An arginine that can both pair with an acid and pack against a hydrophobic side chain marks the middle of this site on SoxS, a bacterial regulator of the superoxide response.

Target sequence: MDEHIDQPLNIDVVAKKSGYSKWYLQRMFRTVTHQTLGDYIRQRRLLLAAVELRTTERPIFDIAMDLGYVSQQTFSRVFRRQFDRTPSDYRHRL

Starting binder: QPSPEAEAKVFAIFFILTDLESLWREAIRSGDEELRRIVRRQLRRARGVIANFSEEERRIFEELLRQ

Modelled complex:
Amino acid sequence: MDEHIDQPLNIDVVAKKSGYSKWYLQRMFRTVTHQTLGDYIRQRRLLLAAVELRTTERPIFDIAMDLGYVSQQTFSRVFRRQFDRTPSDYRHRL
Amino acid sequence: QPSPEAEAKVFAIFFILTDLESLWREAIRSGDEELRRIVRRQLRRARGVIANFSEEERRIFEELLRQ
């Protein structure tokens, strides 16, 4: 299932394989990890963005849009909260 | 006959671990020690949960690894 390799924390995939409801899995995820699944996915997207900032020269605008942010400004704010630097500063190892 | 709670917990941790291993490969590819440190810390947390599995949970986890 090639699509699942690109999205290893797809709750629909886990629900299908396990036979548990998505609601139950989300509750158990929060119990085990002490964060909601949504928070984990958001954090994961930011880590992938950080990789892309360091490994490519893609415009920051394009990275933000590909991750589903409504604006580069929103992306930069969320990114800075996680990494204590703007995406531009992070790319330049500041 | 494993309990639903044990299976759900083990499945959740198994997929988190698989996801973190993928992120680890990306962190290595990036050459970024800060990213490696962040991912390594998360891996350590996930492995800590596994280290504290009950006998039932560990049995389920080992079966998943054989797949």
């Amino acid at each position: 299932m090639d699509e699942h390799i690109d999205q290893p924390l797809n709750i629909d995939v886990v629900a299908k394989k396990s036979g548990y409801s998505k609601w139950y899995l989300q509750r158990m995820f929060r119990t085990v990890t002490h964060q909601t699944l949504g928070d984990y996915i958001r954090q994961r997207r930011l880590l992938l963005a950080a990789v892309e900032l360091r490994t490519t020269e893609r415009p920051i605008f394009d990275i933000a849009m590909d991750l589903g942010y409504v604006s580069q400004q929103t992306f930069s704010r969320v990114f800075r909260r996680q990494f204590d630097r703007t995406p531009s500063d992070y790319r330049h190892r500041l | 006959q494993p309990s639903p709670e044990a299976e759900a917990k083990v499945f959740a941790i198994f997929f988190i671990l698989t996801d973190l291993e993928s992120l680890w490969r990306e962190a290595i590819r990036s050459g970024d020690e800060e990213l490696r440190r962040i991912v390594r810390r998360q891996l350590r947390r996930a492995r800590g949960v596994i280290a504290n599995f009950s006998e039932e949970e560990r049995r389920i986890f080992e079966e998943l690894l054989r797949q």

Every structure here is computed, and every verdict on binding comes from a predicted interface, not a measurement.

That arginine, the target's Arg44, meets Asp19 and Leu23 on the binder's long first helix. A loop and a second helix add further contacts. Each trial is compared with the working design, the best so far.

Trial 1. True or false: changing serine 22 to glutamate would outperform the working design?

Prediction: False, the two would tie. This first-helix serine has no steady contact, and glutamate only grazes the target's Ile5. The change is not kept.

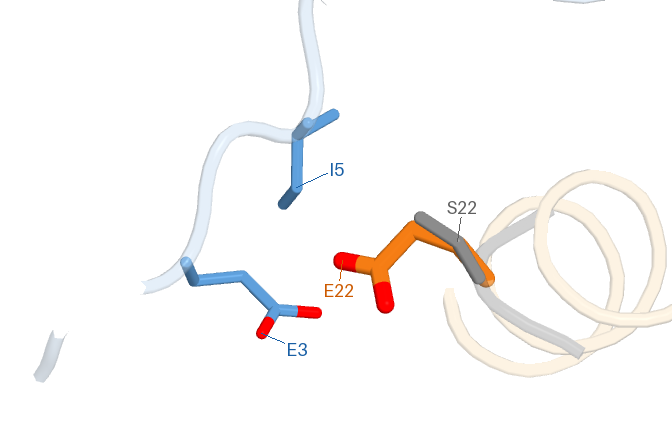
Serine 22 to glutamate near the target's Glu3 and Ile5, with the old side chain gray, the new one orange and target residues blue. These views use one predicted model apiece and draw its polar contacts as dashes; the discussion ignores those that don't recur across predictions.

Trial 2. Is there any binding benefit from glutamate 34 to serine?

Prediction: No benefit, no harm. The second helix gives up a salt bridge to the target's Arg85, which serine hardly reaches, so that bridge seems dispensable. Glutamate stays.

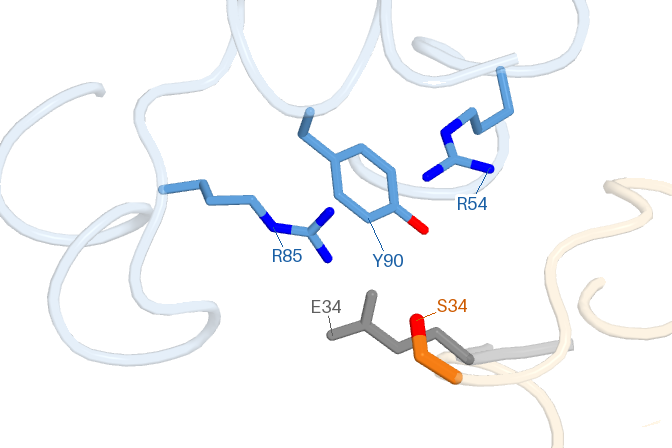
Glutamate 34 to serine, with the target's Arg54, Arg85 and Tyr90.

Trial 3. What verdict describes binding after proline 4 to isoleucine, alanine 8 to tryptophan and glutamate 34 to asparagine?

Prediction: Decline. Early in the first helix, Pro4 rests on the target's Tyr20, and Ala8 fits against Tyr20, Tyr24 and Met28. Tryptophan may crowd that space, but the variant has no reliable pose and no change is isolated. All are dropped.

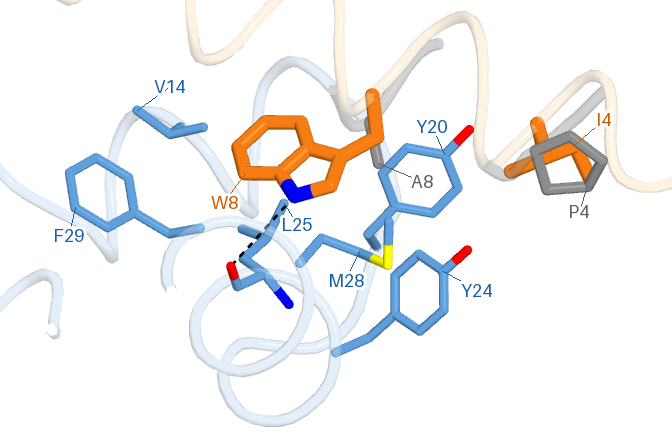
Alanine 8 to tryptophan and proline 4 to isoleucine, near the target's Tyr20, Tyr24 and Met28.

Trial 4. Would binding be better or worse after phenylalanine 15 to leucine?

Prediction: Neither, it should be similar. Leucine keeps this first-helix contact with the target's Val14 and adds Leu9, suggesting that either hydrophobic side chain serves. Phenylalanine stays.

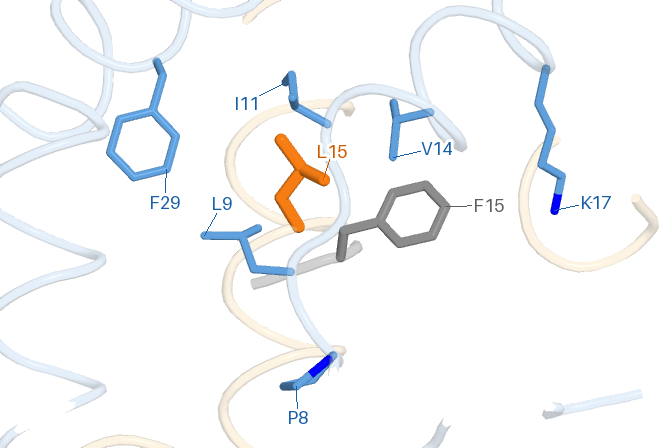
Phenylalanine 15 to leucine, beside the target's Leu9 and Val14.

Trial 5. True or false: isoleucine 13 to arginine, aspartate 32 to histidine and glutamate 34 to lysine would together beat the working design?

Prediction: False, they would be about level. Arg13 loosens the first helix's contact with the target's Val32. In the loop, His32 still lies against the target's Arg54 but loses aspartate's salt bridge and its hydrogen bond to Tyr90. Lys34 forfeits the Arg85 bridge. The pose shifts, and new packing by the binder's Phe11 and Ala12 may compensate. Nothing is kept.

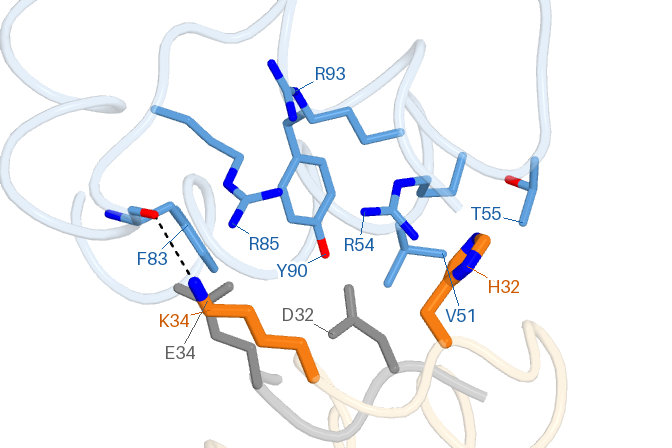
Aspartate 32 to histidine and glutamate 34 to lysine, near the target's Arg54, Phe83, Arg85 and Tyr90.

Trial 6. Does proline 4 to phenylalanine bring any binding benefit?

Prediction: No gain and no loss. Proline packs against the target's Tyr20 and makes a backbone hydrogen bond to it. The variant's pose is uncertain, so contacts cannot explain the tie. Proline stays.

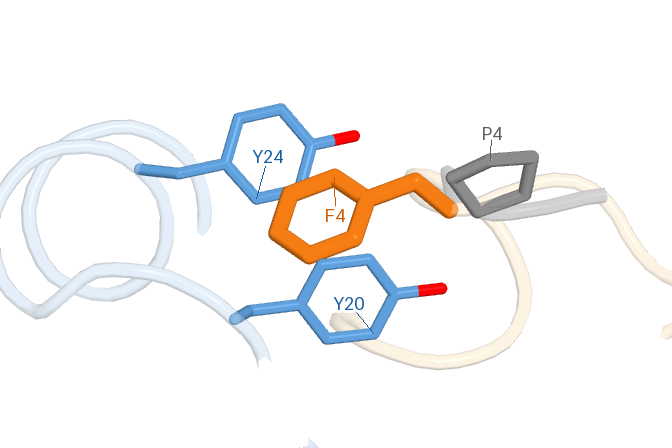
Proline 4 to phenylalanine, laid onto the earlier design's pose beside the target's Tyr20 and Tyr24.

Trial 7. What does leucine 23 to glutamate do to binding?

Prediction: Decline. Leucine lies against the target's Arg44 and Leu48, and the variant yields no trustworthy pose. Despite the nearby arginine, this spot probably favors hydrophobic packing over an acid. Leucine stays.

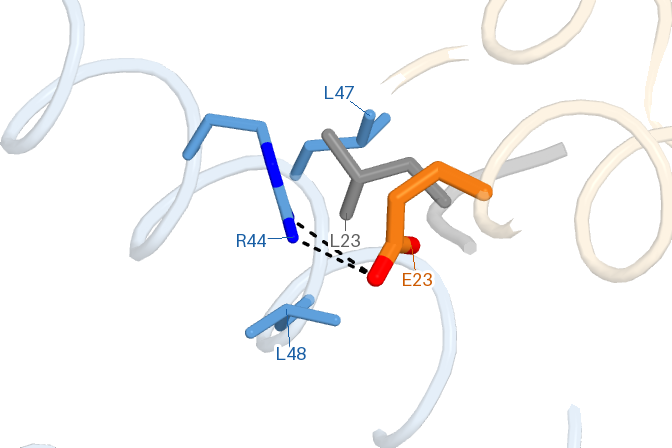
Leucine 23 to glutamate, with the target's Arg44, Leu47 and Leu48.

Trial 8. Is binding better or worse after isoleucine 16 to leucine?

Prediction: Far better. Midway along the first helix, isoleucine packs against the target's Phe29, while leucine also reaches Thr33 and Tyr40. Branching farther from the backbone probably fits this surface better, and leucine generally favors helices. This becomes the working design.

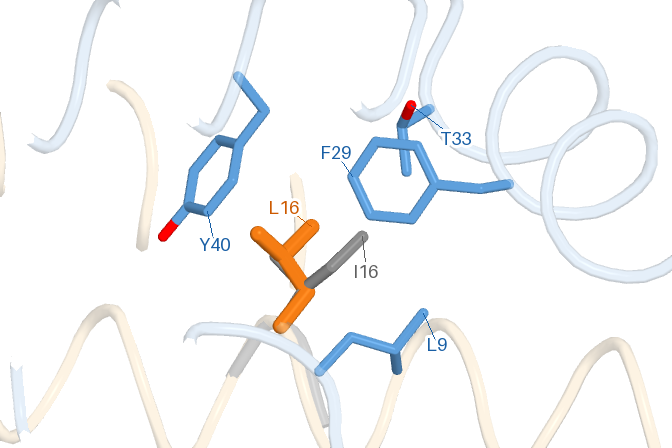
Isoleucine 16 to leucine, among the target's Phe29, Thr33 and Tyr40.

Trial 9. True or false: isoleucine 13 to valine, glutamate 26 to valine and glutamine 42 to lysine would improve on the working design?

Prediction: True. Val13 keeps contact with the target's Val32. Late in the first helix, Val26 replaces an acid beside the target's hydrophobic Val51 and also reaches Ile5. On the second helix, Lys42 hydrogen-bonds to the target's Gln43, where glutamine had been only brushing Tyr40. The credit cannot be divided, and all three carry forward.

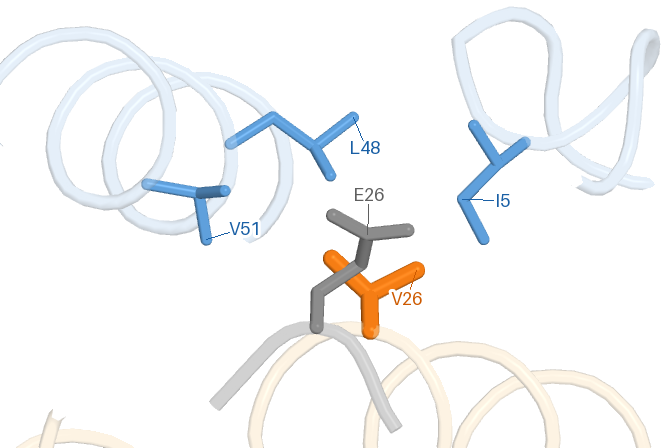
Glutamate 26 to valine, near the target's Ile5, Leu48 and Val51.

Trial 10. Is there any benefit from leucine 20 to methionine, aspartate 32 to glutamate and isoleucine 38 to valine?

Prediction: None, they are a large liability. Met20 and Val38 preserve contacts with the target's Tyr40 and Leu47, respectively. Glu32 still bridges to Arg54 but loses the packing there and the Tyr90 hydrogen bond. Histidine lost that bond in a tie, so it is an incomplete explanation. The binder's Ala8 and Lys9 also leave the target's Met28. The set is dropped.

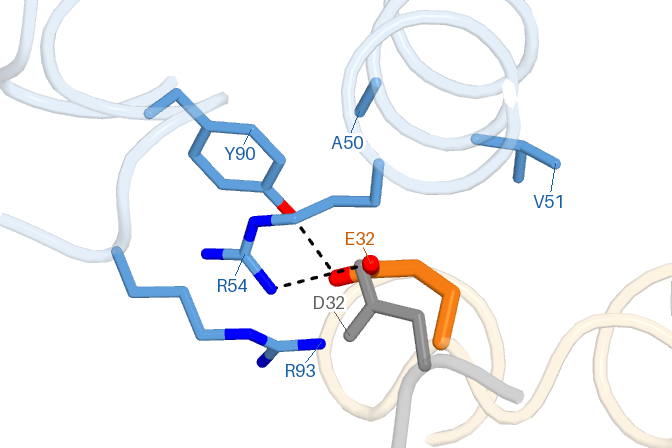
Aspartate 32 to glutamate, with the target's Arg54 and Tyr90.

Trial 11. Which word sums up binding after leucine 16 to isoleucine, serine 22 to glutamate and glutamate 34 to arginine?

Prediction: Decline, and a large one. Ile16 touches the target's Phe29, Val32 and Thr33 but loses Tyr40. Glu22 packs against Ile5, and Arg34 trades Arg85 for Gln82, Phe83 and a salt bridge to Asp84. Given trial 8, the return to isoleucine is the likeliest cause. None is kept.

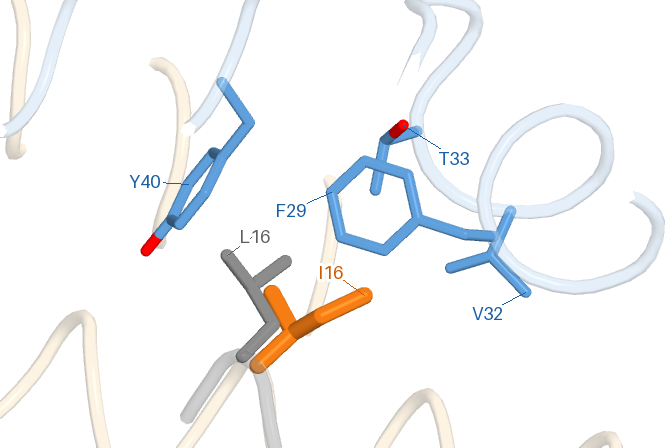
Leucine 16 to isoleucine, among the target's Phe29, Val32, Thr33 and Tyr40.

Trial 12. Would binding be better or worse with glutamate 5 to lysine, valine 26 to methionine and glutamate 34 to arginine?

Prediction: Much worse. Near the binder's tip, position 5 skims the target's Tyr24 and Met28 either way. Met26 adds contact with Leu48, while Arg34 loses the Arg85 bridge, and the binder's Ala8 again leaves Met28. These contacts do not clearly account for so large a fall. The working design stands.

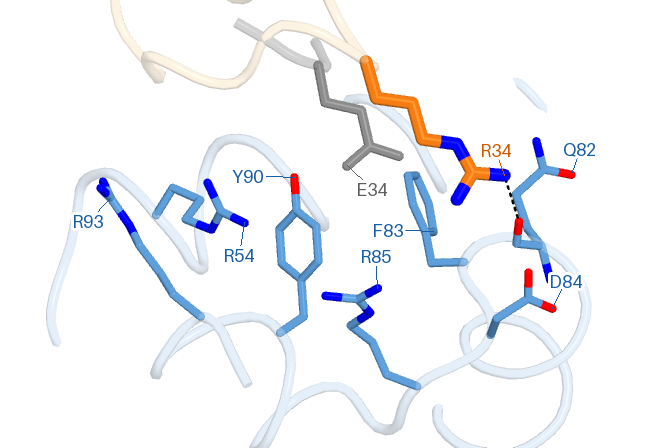
Glutamate 34 to arginine, near the target's Phe83, Asp84 and Arg85.

Trial 13. True or false: glutamate 5 to alanine, phenylalanine 11 to glycine and aspartate 32 to serine would outperform the working design?

Prediction: False, they would fall far short. Position 5 remains marginal. Gly11 removes a ring lying against the target's Ser18 and Tyr20, and may loosen the first helix. Ser32 loses Arg54 and only grazes Tyr90. Either loss could matter, and all three changes are discarded.

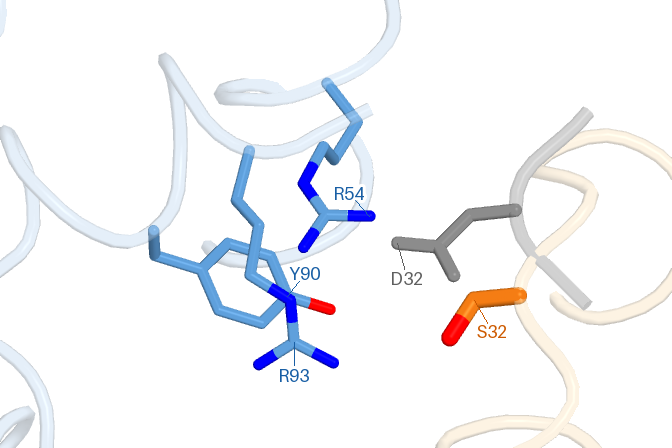
Aspartate 32 to serine, with the target's Arg54, Tyr90 and Arg93.

Trial 14. Does binding benefit from phenylalanine 11 to tyrosine, alanine 12 to valine and valine 49 to leucine?

Prediction: Yes, it benefits. Tyr11 keeps the target's Ser18 and exchanges Tyr20 for Lys17. Val12 packs against Met28 and Phe29, which alanine scarcely reached, plausibly filling a hydrophobic gap. On the second helix, Leu49 retains contact with the target's Val32. No change is isolated, and all three join the working design.

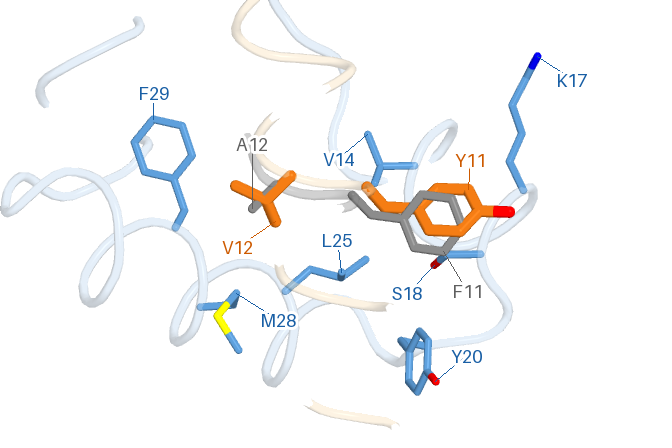
Phenylalanine 11 to tyrosine and alanine 12 to valine, near the target's Lys17, Ser18, Met28 and Phe29.

Trial 15. How does binding respond to leucine 16 to alanine, leucine 20 to aspartate and leucine 23 to isoleucine?

Prediction: Decline, by a wide margin. Ala16 hardly reaches the target's Tyr40, and Asp20 replaces packing against that ring with a hydrogen bond. Ile23 keeps Arg44 but swaps Ile5 and Leu48 for Leu47. Thinning this hydrophobic stripe probably costs more than the bond returns. The leucines stay.

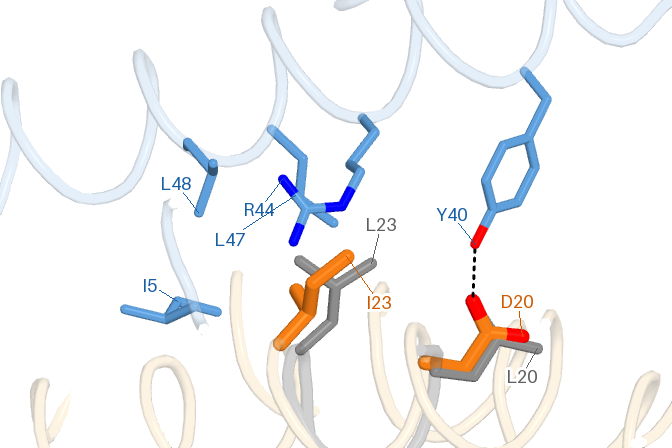
Leucine 23 to isoleucine and leucine 20 to aspartate, near the target's Tyr40, Arg44, Leu47 and Leu48.

Trial 16. Is binding better or worse after glutamate 7 to threonine, leucine 23 to phenylalanine and valine 26 to lysine?

Prediction: Far worse. The shorter Thr7 loses both packing and a hydrogen bond with the target's Tyr20. Phe23 gains Leu47 but loses Ile5, and Lys26 leaves Val51, bringing a charge near Ile5 and Leu48. Any of these could contribute, and none is kept.

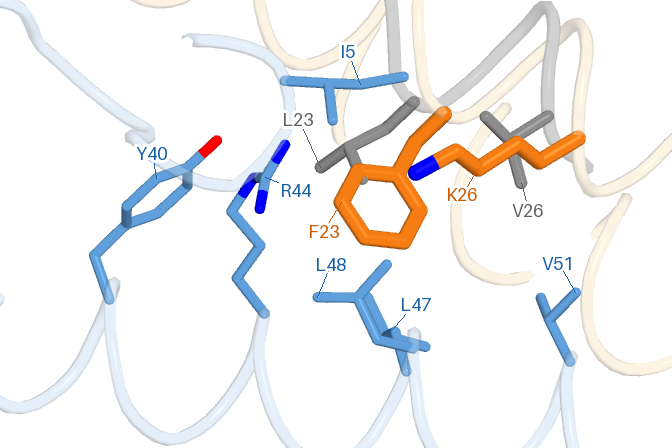
Leucine 23 to phenylalanine and valine 26 to lysine, near the target's Ile5, Arg44, Leu48 and Val51.

The best design combines the changes from trials 8, 9 and 14. It has a confidently modelled interface and is predicted to bind far better than the start.

Final binder: QPSPEAEAKVYVVFFLLTDLESLWRVAIRSGDEELRRIVRRKLRRARGLIANFSEEERRIFEELLRQ

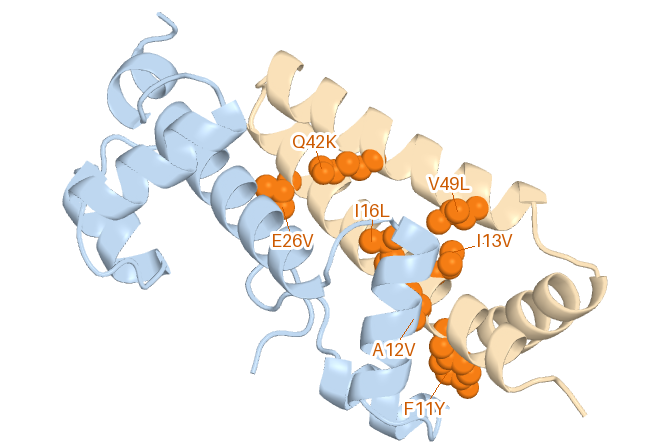
The whole final complex, with the target pale blue, the binder pale orange and side chains that differ from the start as orange spheres.

The predictions favor a hydrophobic stripe along the binder's first helix. The firmest evidence is for Leu16, by the target's Tyr40, and for Leu23, against Arg44 and Leu48. Combined changes also support Val12 against the target's Met28 and Phe29, Val26 against Ile5 and Val51, and keeping Leu20, a small residue at 8 and a ring at 11. Position 15 accepts leucine or phenylalanine.

Polar contacts accompany the stripe: the binder's Glu7 meets Tyr20, Asp19 meets Tyr40 and Arg44, Asp32 meets Arg54 and Tyr90, and Lys42 meets Gln43. None is tested alone, and the tie with histidine suggests some latitude at 32. The salt bridge from Glu34 appears optional.

The predictions argue against isoleucine at 16 and an acid at 23. Less certainly, they disfavor bulk at 8, glycine at 11, arginine at 34, and trading the central leucines for small or charged side chains.